Client: The target is toxin RelE2 from Pseudomonadota: MRLGLEWKPMSLVDREKIMDYIARGNPQAAALLDDAFEKAAERACERPDMYKVGRINGTREVVVRPNYVLIYQVNGTTLEVLRILHAAQQWSLTE

The starting antibody Fv is: VH: QVQLVQSGAEVKKPGASVKVSCKAFGYTFTQYFIHWVRQAPGQGLEWVGWIDPDDGNTNYAQKFQGRVTMTRDTSISTAYMELSRLRSDDTAVYYCARPDVIELGFQIWGQGTMVTVSS VL: DIQMTQSPSSVSASVGDRVTIACRASESIIKYLNWYQQRPGKAPQLLIYAADYLGSGVPSRFSGSGSGTDFTLTINSLQPEDFATYYCQQTEVDARTFGGGTKLEIK

Backbone model:
């Protein structure tokens, strides 16, 4: 059964930051990437156990082209997107 | 229970160095950065830097560049902050804290280590 | 480094009052802004994250607002336990700078 989708507060702030950064140089590329984030989250709702176990305990990670990582967890029947980070970005968490 | 336990109070003379320890309990030490924050008596909070316990990488506030060294020992889940060439205005409580990657808040703090620098 | 400026540095108020505390960043931090409460002799505790979301267990009389460079913490109907020092902190970059603090005292 497909899970419901929820974007937690910090993931929305992350989306805004990424869009602001990219839209300065290429607004169309920013829109396509943001749509890719939404589509990746929707695919995870269909197959929540398909993606790599995350660095944060209880989470999983979806790689979104070219270098973004969408971090999510499952809470009951809801998939919660927690963060979107750049793959090269130093995280508050390690490996 | 997740907690950070720090070493005891230190009294030092100007020009000396101090090394404060922070031992982690109840979680995988290498999975979270450790941040250091200090607070002089009656003053505000001041960010000192962070260490990535997995690879030992660090980032220091510009004010402390050249005087602070952060290290860790993963075998005993302990982070360290060493501050050299101490002066009287380094007198403060030094905290270690673990950030939350979700809210980016420091929700787990050590109890603090008082460092007093006096002649 | 991003500079965080808090005002006022102190406030005297009575139980039941409404208090507003301001925080300004030297450059846009979007909503990467946390508020902390610190009681004397204790470590700070997270109050607000993402500029306007309550931390776990935080009473609804606390609220945050703002985006970009200007942020506000509001405490409605002050309680005796609210007399403490409040700090804002930017979390947009790794150098997690704090504001200078606002001490809230009983009048």
């Amino acid at each position: 059964m497909r899970l419901g989708l929820e974007w937690k507060p910090m993931s929305l702030v992350d989306r805004e930051k990424i869009m602001d950064y990219i839209a300065r140089g290429n607004p169309q590329a920013a829109a396509l990437l943001d749509d890719a984030f939404e589509k990746a989250a929707e695919r995870a709702c269909e197959r929540p156990d398909m993606y790599k176990v995350g660095r944060i305990n209880g989470t999983r990670e979806v790689v979104v082209r070219p270098n973004y990582v969408l971090i999510y967890q499952v809470n009951g029947t809801t998939l919660e997107v927690l963060r979107i980070l750049h793959a090269a970005q130093q995280w508050s968490l390690t490996e | 229970q997740v907690q950070l336990v720090q070493s005891g109070a230190e009294v030092k003379k100007p020009g000396a160095s101090v090394k404060v320890s922070c031992k982690a309990f109840g979680y995988t030490f290498t999975q979270y950065f450790i941040h250091w924050v200090r607070q002089a008596p009656g003053q505000g909070l001041e960010w000192v830097g962070w260490i990535d316990p997995d690879d030992g990488n660090t980032n220091y506030a510009q004010k402390f560049q050249g005087r602070v060294t952060m290290t860790r020992d993963t075998s005993i889940s302990t982070a360290y902050m060493e501050l050299s060439r101490l002066r009287s205005d380094d007198t403060a409580v030094y905290y270690c804290a673990r950030p939350d990657v979700i809210e980016l808040g420091f929700q787990i703090w050590g109890q603090g280590t008082m460092v007093t620098v006096s002649s | 480094d991003i500079q965080m400026t808090q005002s006022p540095s102190s406030v005297s108020a009575s139980v039941g009052d409404r208090v507003t505390i301001a925080c300004r960043a030297s450059e846009s931090i979007i909503k990467y802004l946390n508020w902390y409460q610190q009681r004397p002799g204790k470590a700070p505790q997270l109050l607000i994250y993402a500029a306007d979301y309550l931390g776990s267990g935080v009473p609804s009389r606390f609220s945050g607002s703002g985006s970009g460079t200007d942020f506000t913490l509001t405490i409605n109907s002050l309680q005796p336990e609210d007399f403490a020092t409040y700090y804002c902190q930017q979390t947009e970059v790794d150098a997690r700078t704090f504001g200078g603090g606002t001490k809230l005292e009983i009048k």

Consultant: All structures and outcomes here are a model's predictions, plausible but not confirmed by measurement.

Client: Numbering each chain sequentially, with H: for heavy, L: for light and no prefix for the target, what do H:P99Y and H:V101I in CDR-H3 do?

Consultant: Predicted affinity increases. H:I101 keeps the backbone hydrogen bond to R83 but rests against L85 and W91 instead of I56 and L93. Neither residue at H:99 makes a lasting contact. The antibody also shifts, so H:T30 and H:Q31 hydrogen-bond to R55 and H:Y32 meets I56. The substitutions can't be credited separately, and both enter the parent, the design that each variant builds on.

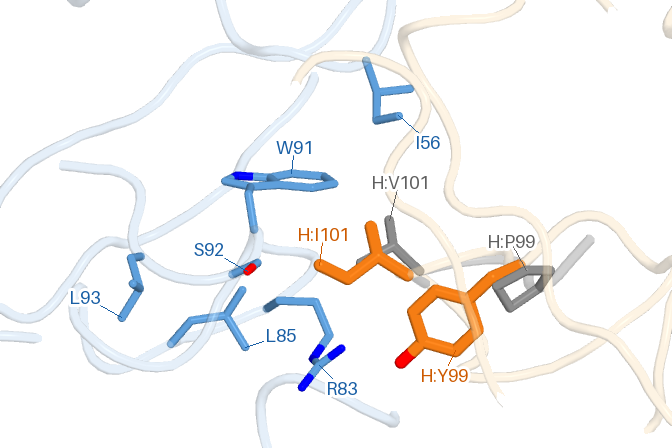
H:V101I and H:P99Y near I56, R83, L85, W91 and L93, with old side chains gray, new ones orange and target residues blue. Only one of the repeated predictions is pictured each time, with dashes for its possible hydrogen bonds; a bond that most other predictions lack is treated as absent in the text.

Client: What about H:Q31R in CDR-H1 with L:I30M in CDR-L1?

Consultant: The pair is predicted to impair binding. Arginine keeps hydrogen bonds to R55 and N57 and adds one to the G54 backbone, but loses glutamine's packing against I56. Methionine stays against E16 and K17 while leaving V13, and H:F33 parts from R55. The lost packing may outweigh the added bond.

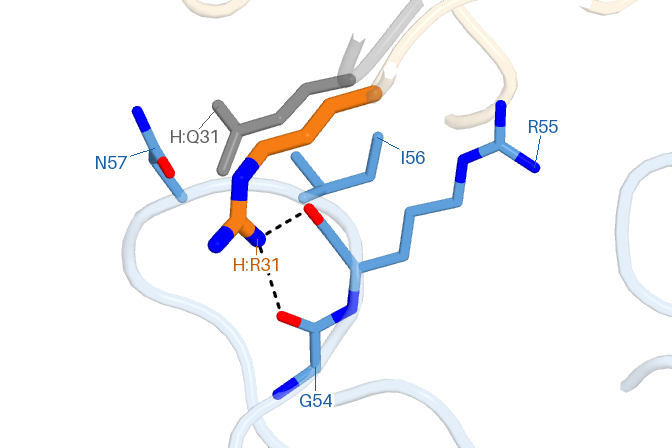
H:Q31R beside G54, R55, I56 and N57.

Client: And H:Q31F together with H:Y32H?

Consultant: Predicted affinity decreases. Phenylalanine has no polar group to replace glutamine's amide, and the hydrogen bonds to R55 and N57 disappear. As the antibody shifts, H:H32 only grazes S92, whereas tyrosine lies against I56. CDR-H1 appears to lose its hold on this target loop.

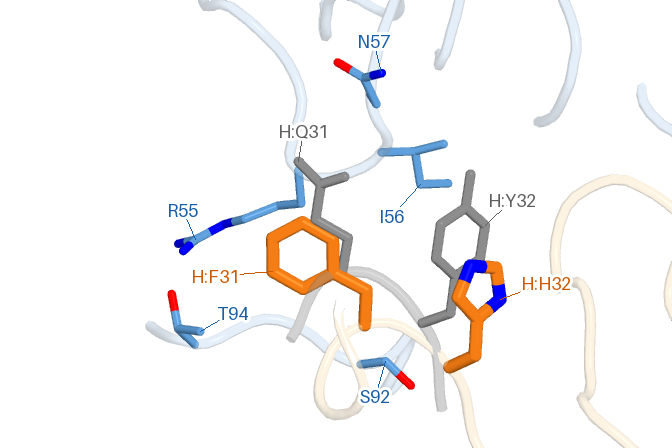
H:Q31F and H:Y32H with R55, I56, N57, S92 and T94.

Client: What does L:Y53H do in CDR-L2?

Consultant: It is predicted to improve binding and joins the parent. Both rings lie against P9 on a target helix, a common arrangement for aromatics and proline. The contacts don't explain the preference for histidine.

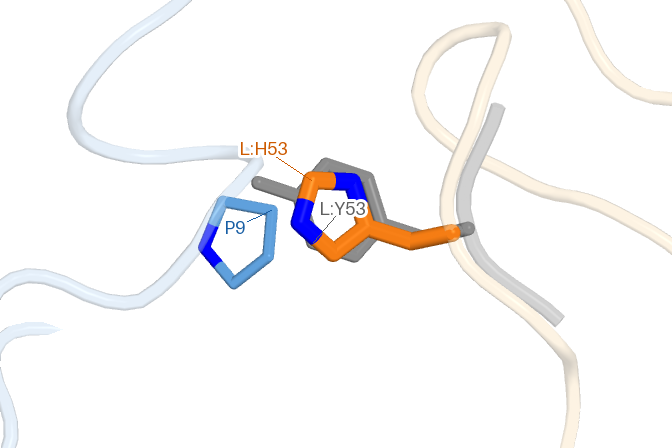
L:Y53H next to P9.

Client: How does a variant with L:Y32E, L:H53F and L:V93M fare?

Consultant: Predicted affinity decreases sharply, and the antibody can't be reliably placed on the target. In the parent, L:Y32 in CDR-L1 nestles against M10, V13 and K17 and hydrogen-bonds to D14, while L:H53 touches P9 and L:V93 touches E95. Swapping tyrosine's ring for a negative charge near D14 is a plausible cause, though the other substitutions may contribute.

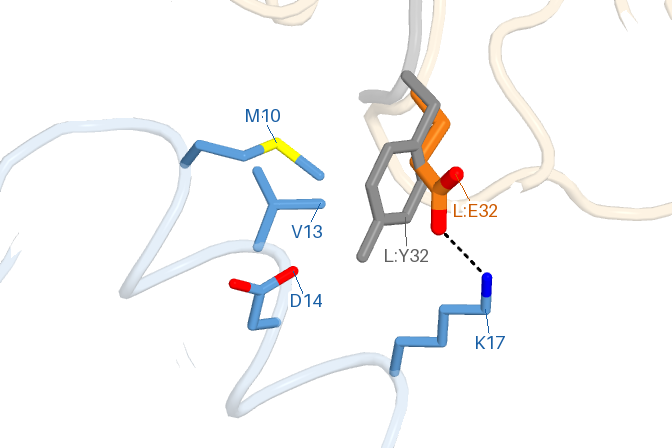
L:Y32E with M10, V13, D14 and K17.

Client: Suppose L:V93M is paired with H:Q31W.

Consultant: That is predicted to impair binding severely. Tryptophan merely leans on N57, giving up glutamine's hydrogen bonds and its packing against R55 and I56, perhaps because it is too bulky. In CDR-L3, methionine loses valine's contact with E95. Either loss could matter.

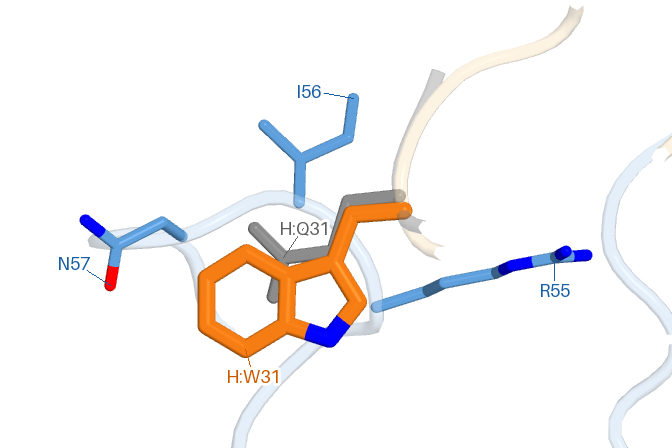
H:Q31W beside R55, I56 and N57.

Client: What happens with H:Y32H, H:E103T and L:E92Y?

Consultant: Predicted affinity increases, and all three pass into the parent. H:H32 keeps the contact with I56 this time, and H:103 in CDR-H3 only brushes M10 either way. In CDR-L3, L:Y92 still lies against K17, giving up a salt bridge but also removing a negative charge close to E95. Relief of that repulsion may help, though its share isn't isolated. Elsewhere, packing is lost between H:Q31 and R55 and between L:I30 and V13.

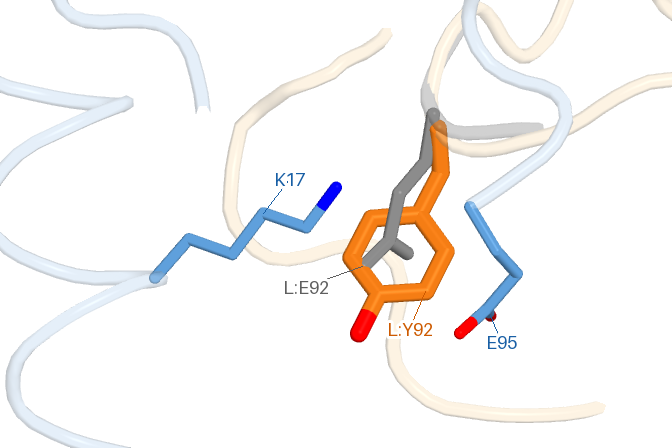
L:E92Y with K17 and E95.

Client: What if H:Q31S comes with the reversions H:T103E and L:Y92E?

Consultant: Predicted affinity decreases. The K17 salt bridge returns and H:103 remains marginal, but serine hardly reaches I56 and N57, and glutamine's hydrogen bonds are gone. L:Y32 also loses its bond to the D14 backbone. The salt bridge apparently can't compensate.

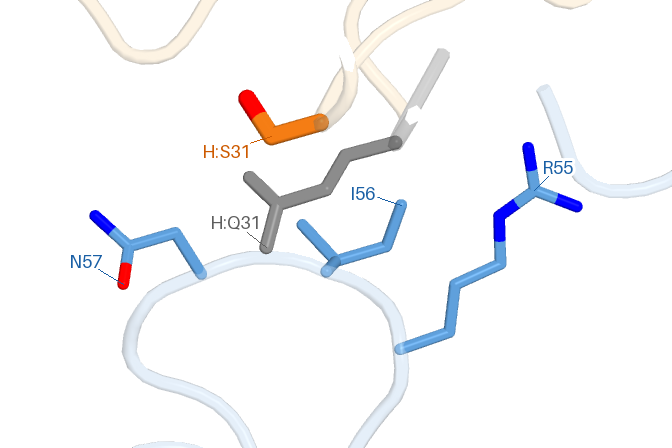
H:Q31S near R55, I56 and N57.

Client: And L:I30M alone?

Consultant: It is predicted to impair binding greatly. Methionine touches E16 and K17 as isoleucine does, but the antibody repositions. The hydrogen bond from H:T30 to R55 goes, as do those from H:Q31 to N57 and the R55 backbone. New contacts, including H:I101 with I71 and H:I102 with R83, don't make up the difference. Branched isoleucine may help set an orientation that suits the heavy chain.

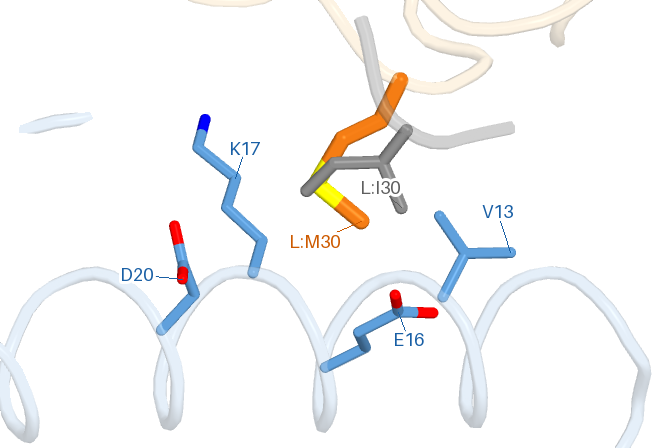
L:I30M with V13, E16, K17 and D20.

Client: How about L:I30P, L:Y49R and L:R96H?

Consultant: There is a large decrease in predicted affinity. Proline leaves E16 and K17 and only skims V13. Framework position L:49 loses P9 and M10, L:96 in CDR-L3 loses L93, and the antibody shifts. With so much light-chain packing removed at once, no single substitution can be blamed.

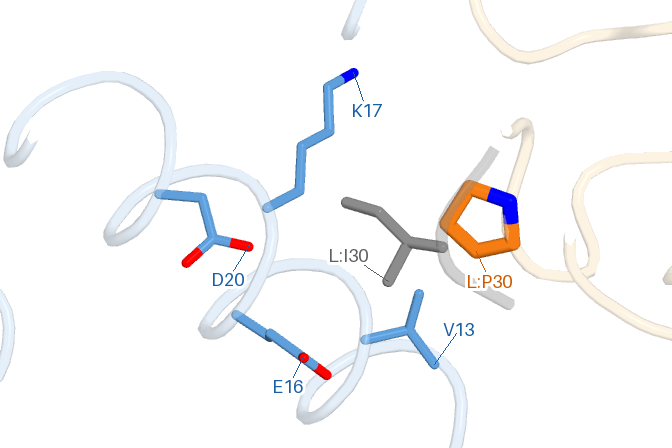
L:I30P with V13, E16, K17 and D20.

Client: What does H:Q31D do by itself?

Consultant: It is predicted to impair binding. An acid might seem suited to R55, but only the hydrogen bond from the antibody's backbone survives, while those to N57 and the R55 backbone vanish. Aspartate is shorter and lacks the amide's hydrogen-bond donor, which probably explains the loss.

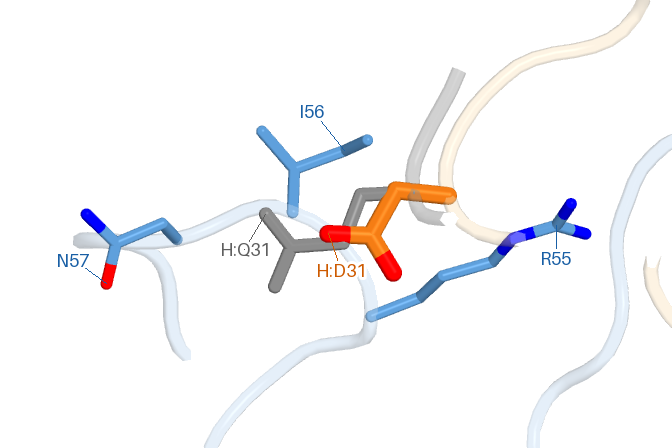
H:Q31D beside R55, I56 and N57.

Client: And the combination of H:Q31S, H:H32Y and L:Y92L?

Consultant: Predicted affinity decreases steeply. Serine keeps the hydrogen bonds to R55 here but misses N57. H:Y32 still meets I56, L:L92 still meets K17, and H:Y99 gains contact with L93. These modest differences don't account for the size of the drop.

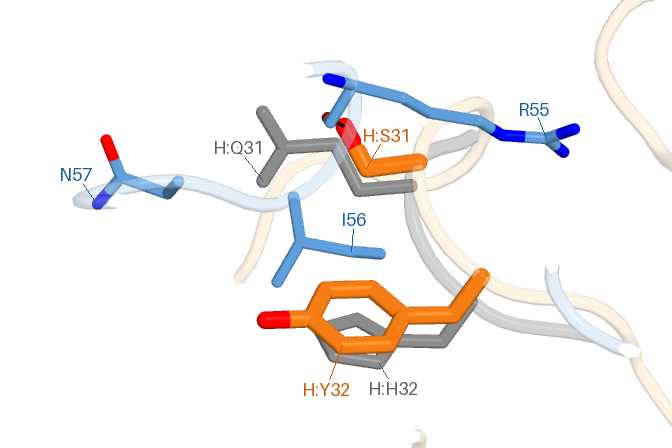
H:Q31S and H:H32Y with R55, I56 and N57.

Client: What about H:L104D in CDR-H3?

Consultant: This substitution is predicted to improve binding and is carried forward. Aspartate preserves leucine's packing against M10 and R83 and adds a salt bridge to R83. Hydrogen bonds also appear from H:Y99 to R83 and from H:N57 to Q90. The arginine's positive charge likely favors an acidic neighbor over a purely hydrophobic one.

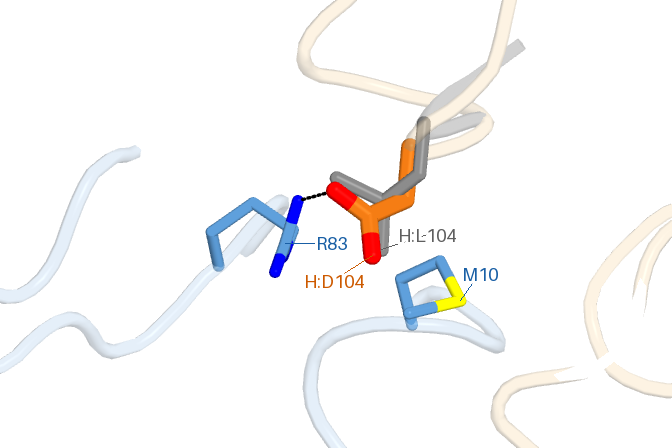
H:L104D with M10 and R83.

Client: What is the effect of H:D52N in CDR-H2?

Consultant: Predicted affinity is essentially unchanged, so the parent keeps aspartate. The salt bridge to R55 becomes a hydrogen bond, suggesting that a neutral polar partner is enough here.

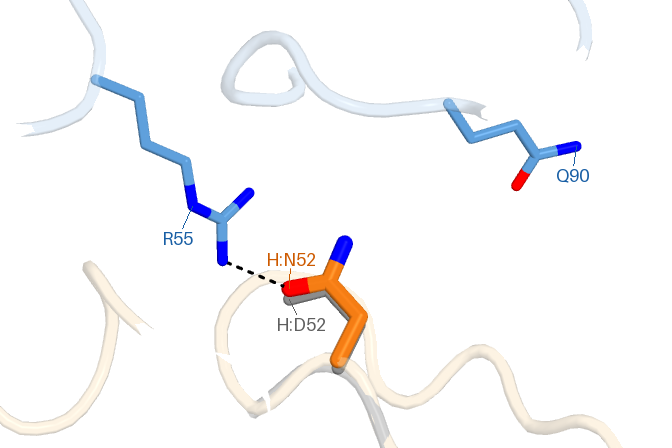
H:D52N with R55 and Q90.

Client: And H:D104P?

Consultant: Predicted affinity decreases. Proline retains M10 but loses both the packing and the salt bridge with R83. The hydrogen bond from H:Y99 to R83 also goes, and L:Y49 leaves P9, though packing appears elsewhere against S92 and L85. This supports the inference that H:104 does best when it pairs with R83's charge.

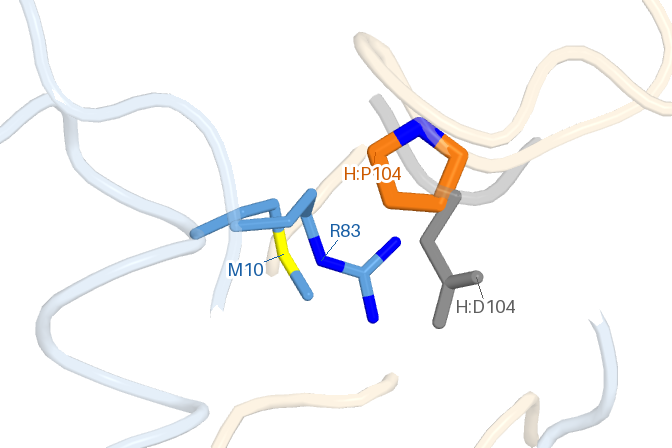
H:D104P with M10 and R83.

Client: Which design comes out best overall?

Consultant: The one carrying H:Y32H, H:P99Y, H:V101I, H:E103T, H:L104D, L:Y53H and L:E92Y. Its predicted affinity is far above that of the start, and its interface is modelled with confidence: VH: QVQLVQSGAEVKKPGASVKVSCKAFGYTFTQHFIHWVRQAPGQGLEWVGWIDPDDGNTNYAQKFQGRVTMTRDTSISTAYMELSRLRSDDTAVYYCARYDIITDGFQIWGQGTMVTVSS VL: DIQMTQSPSSVSASVGDRVTIACRASESIIKYLNWYQQRPGKAPQLLIYAADHLGSGVPSRFSGSGSGTDFTLTINSLQPEDFATYYCQQTYVDARTFGGGTKLEIK

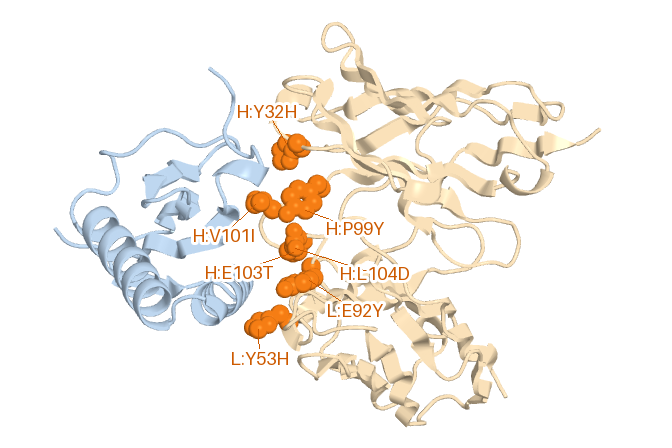
The whole final complex, with the target pale blue, the binder pale orange and side chains that differ from the start as orange spheres.

Client: So what does this target want from a binder?

Consultant: Around R83, the predictions favor aspartate at H:104 over leucine or proline, supported by hydrogen bonds from H:Y99 and the H:I101 backbone. Hydrophobic H:I101 and H:I102 cover W91 and L82.

At the loop from R55 to N57, they favor glutamine's reach and amide at H:31, a ring at H:32 against I56, and either aspartate or asparagine at H:52. Every variant replacing H:Q31 has lower predicted affinity, though only aspartate is tried alone.

Along the helix from P9 to K17, they favor isoleucine at L:30 and histidine at L:53. Tyrosines at L:32, L:49 and L:92 also appear suitable, on the evidence of combined substitutions. The predictions argue against methionine at L:30, against trading those tyrosines for charged residues, and against adding a polar contact at the cost of existing packing and hydrogen bonds.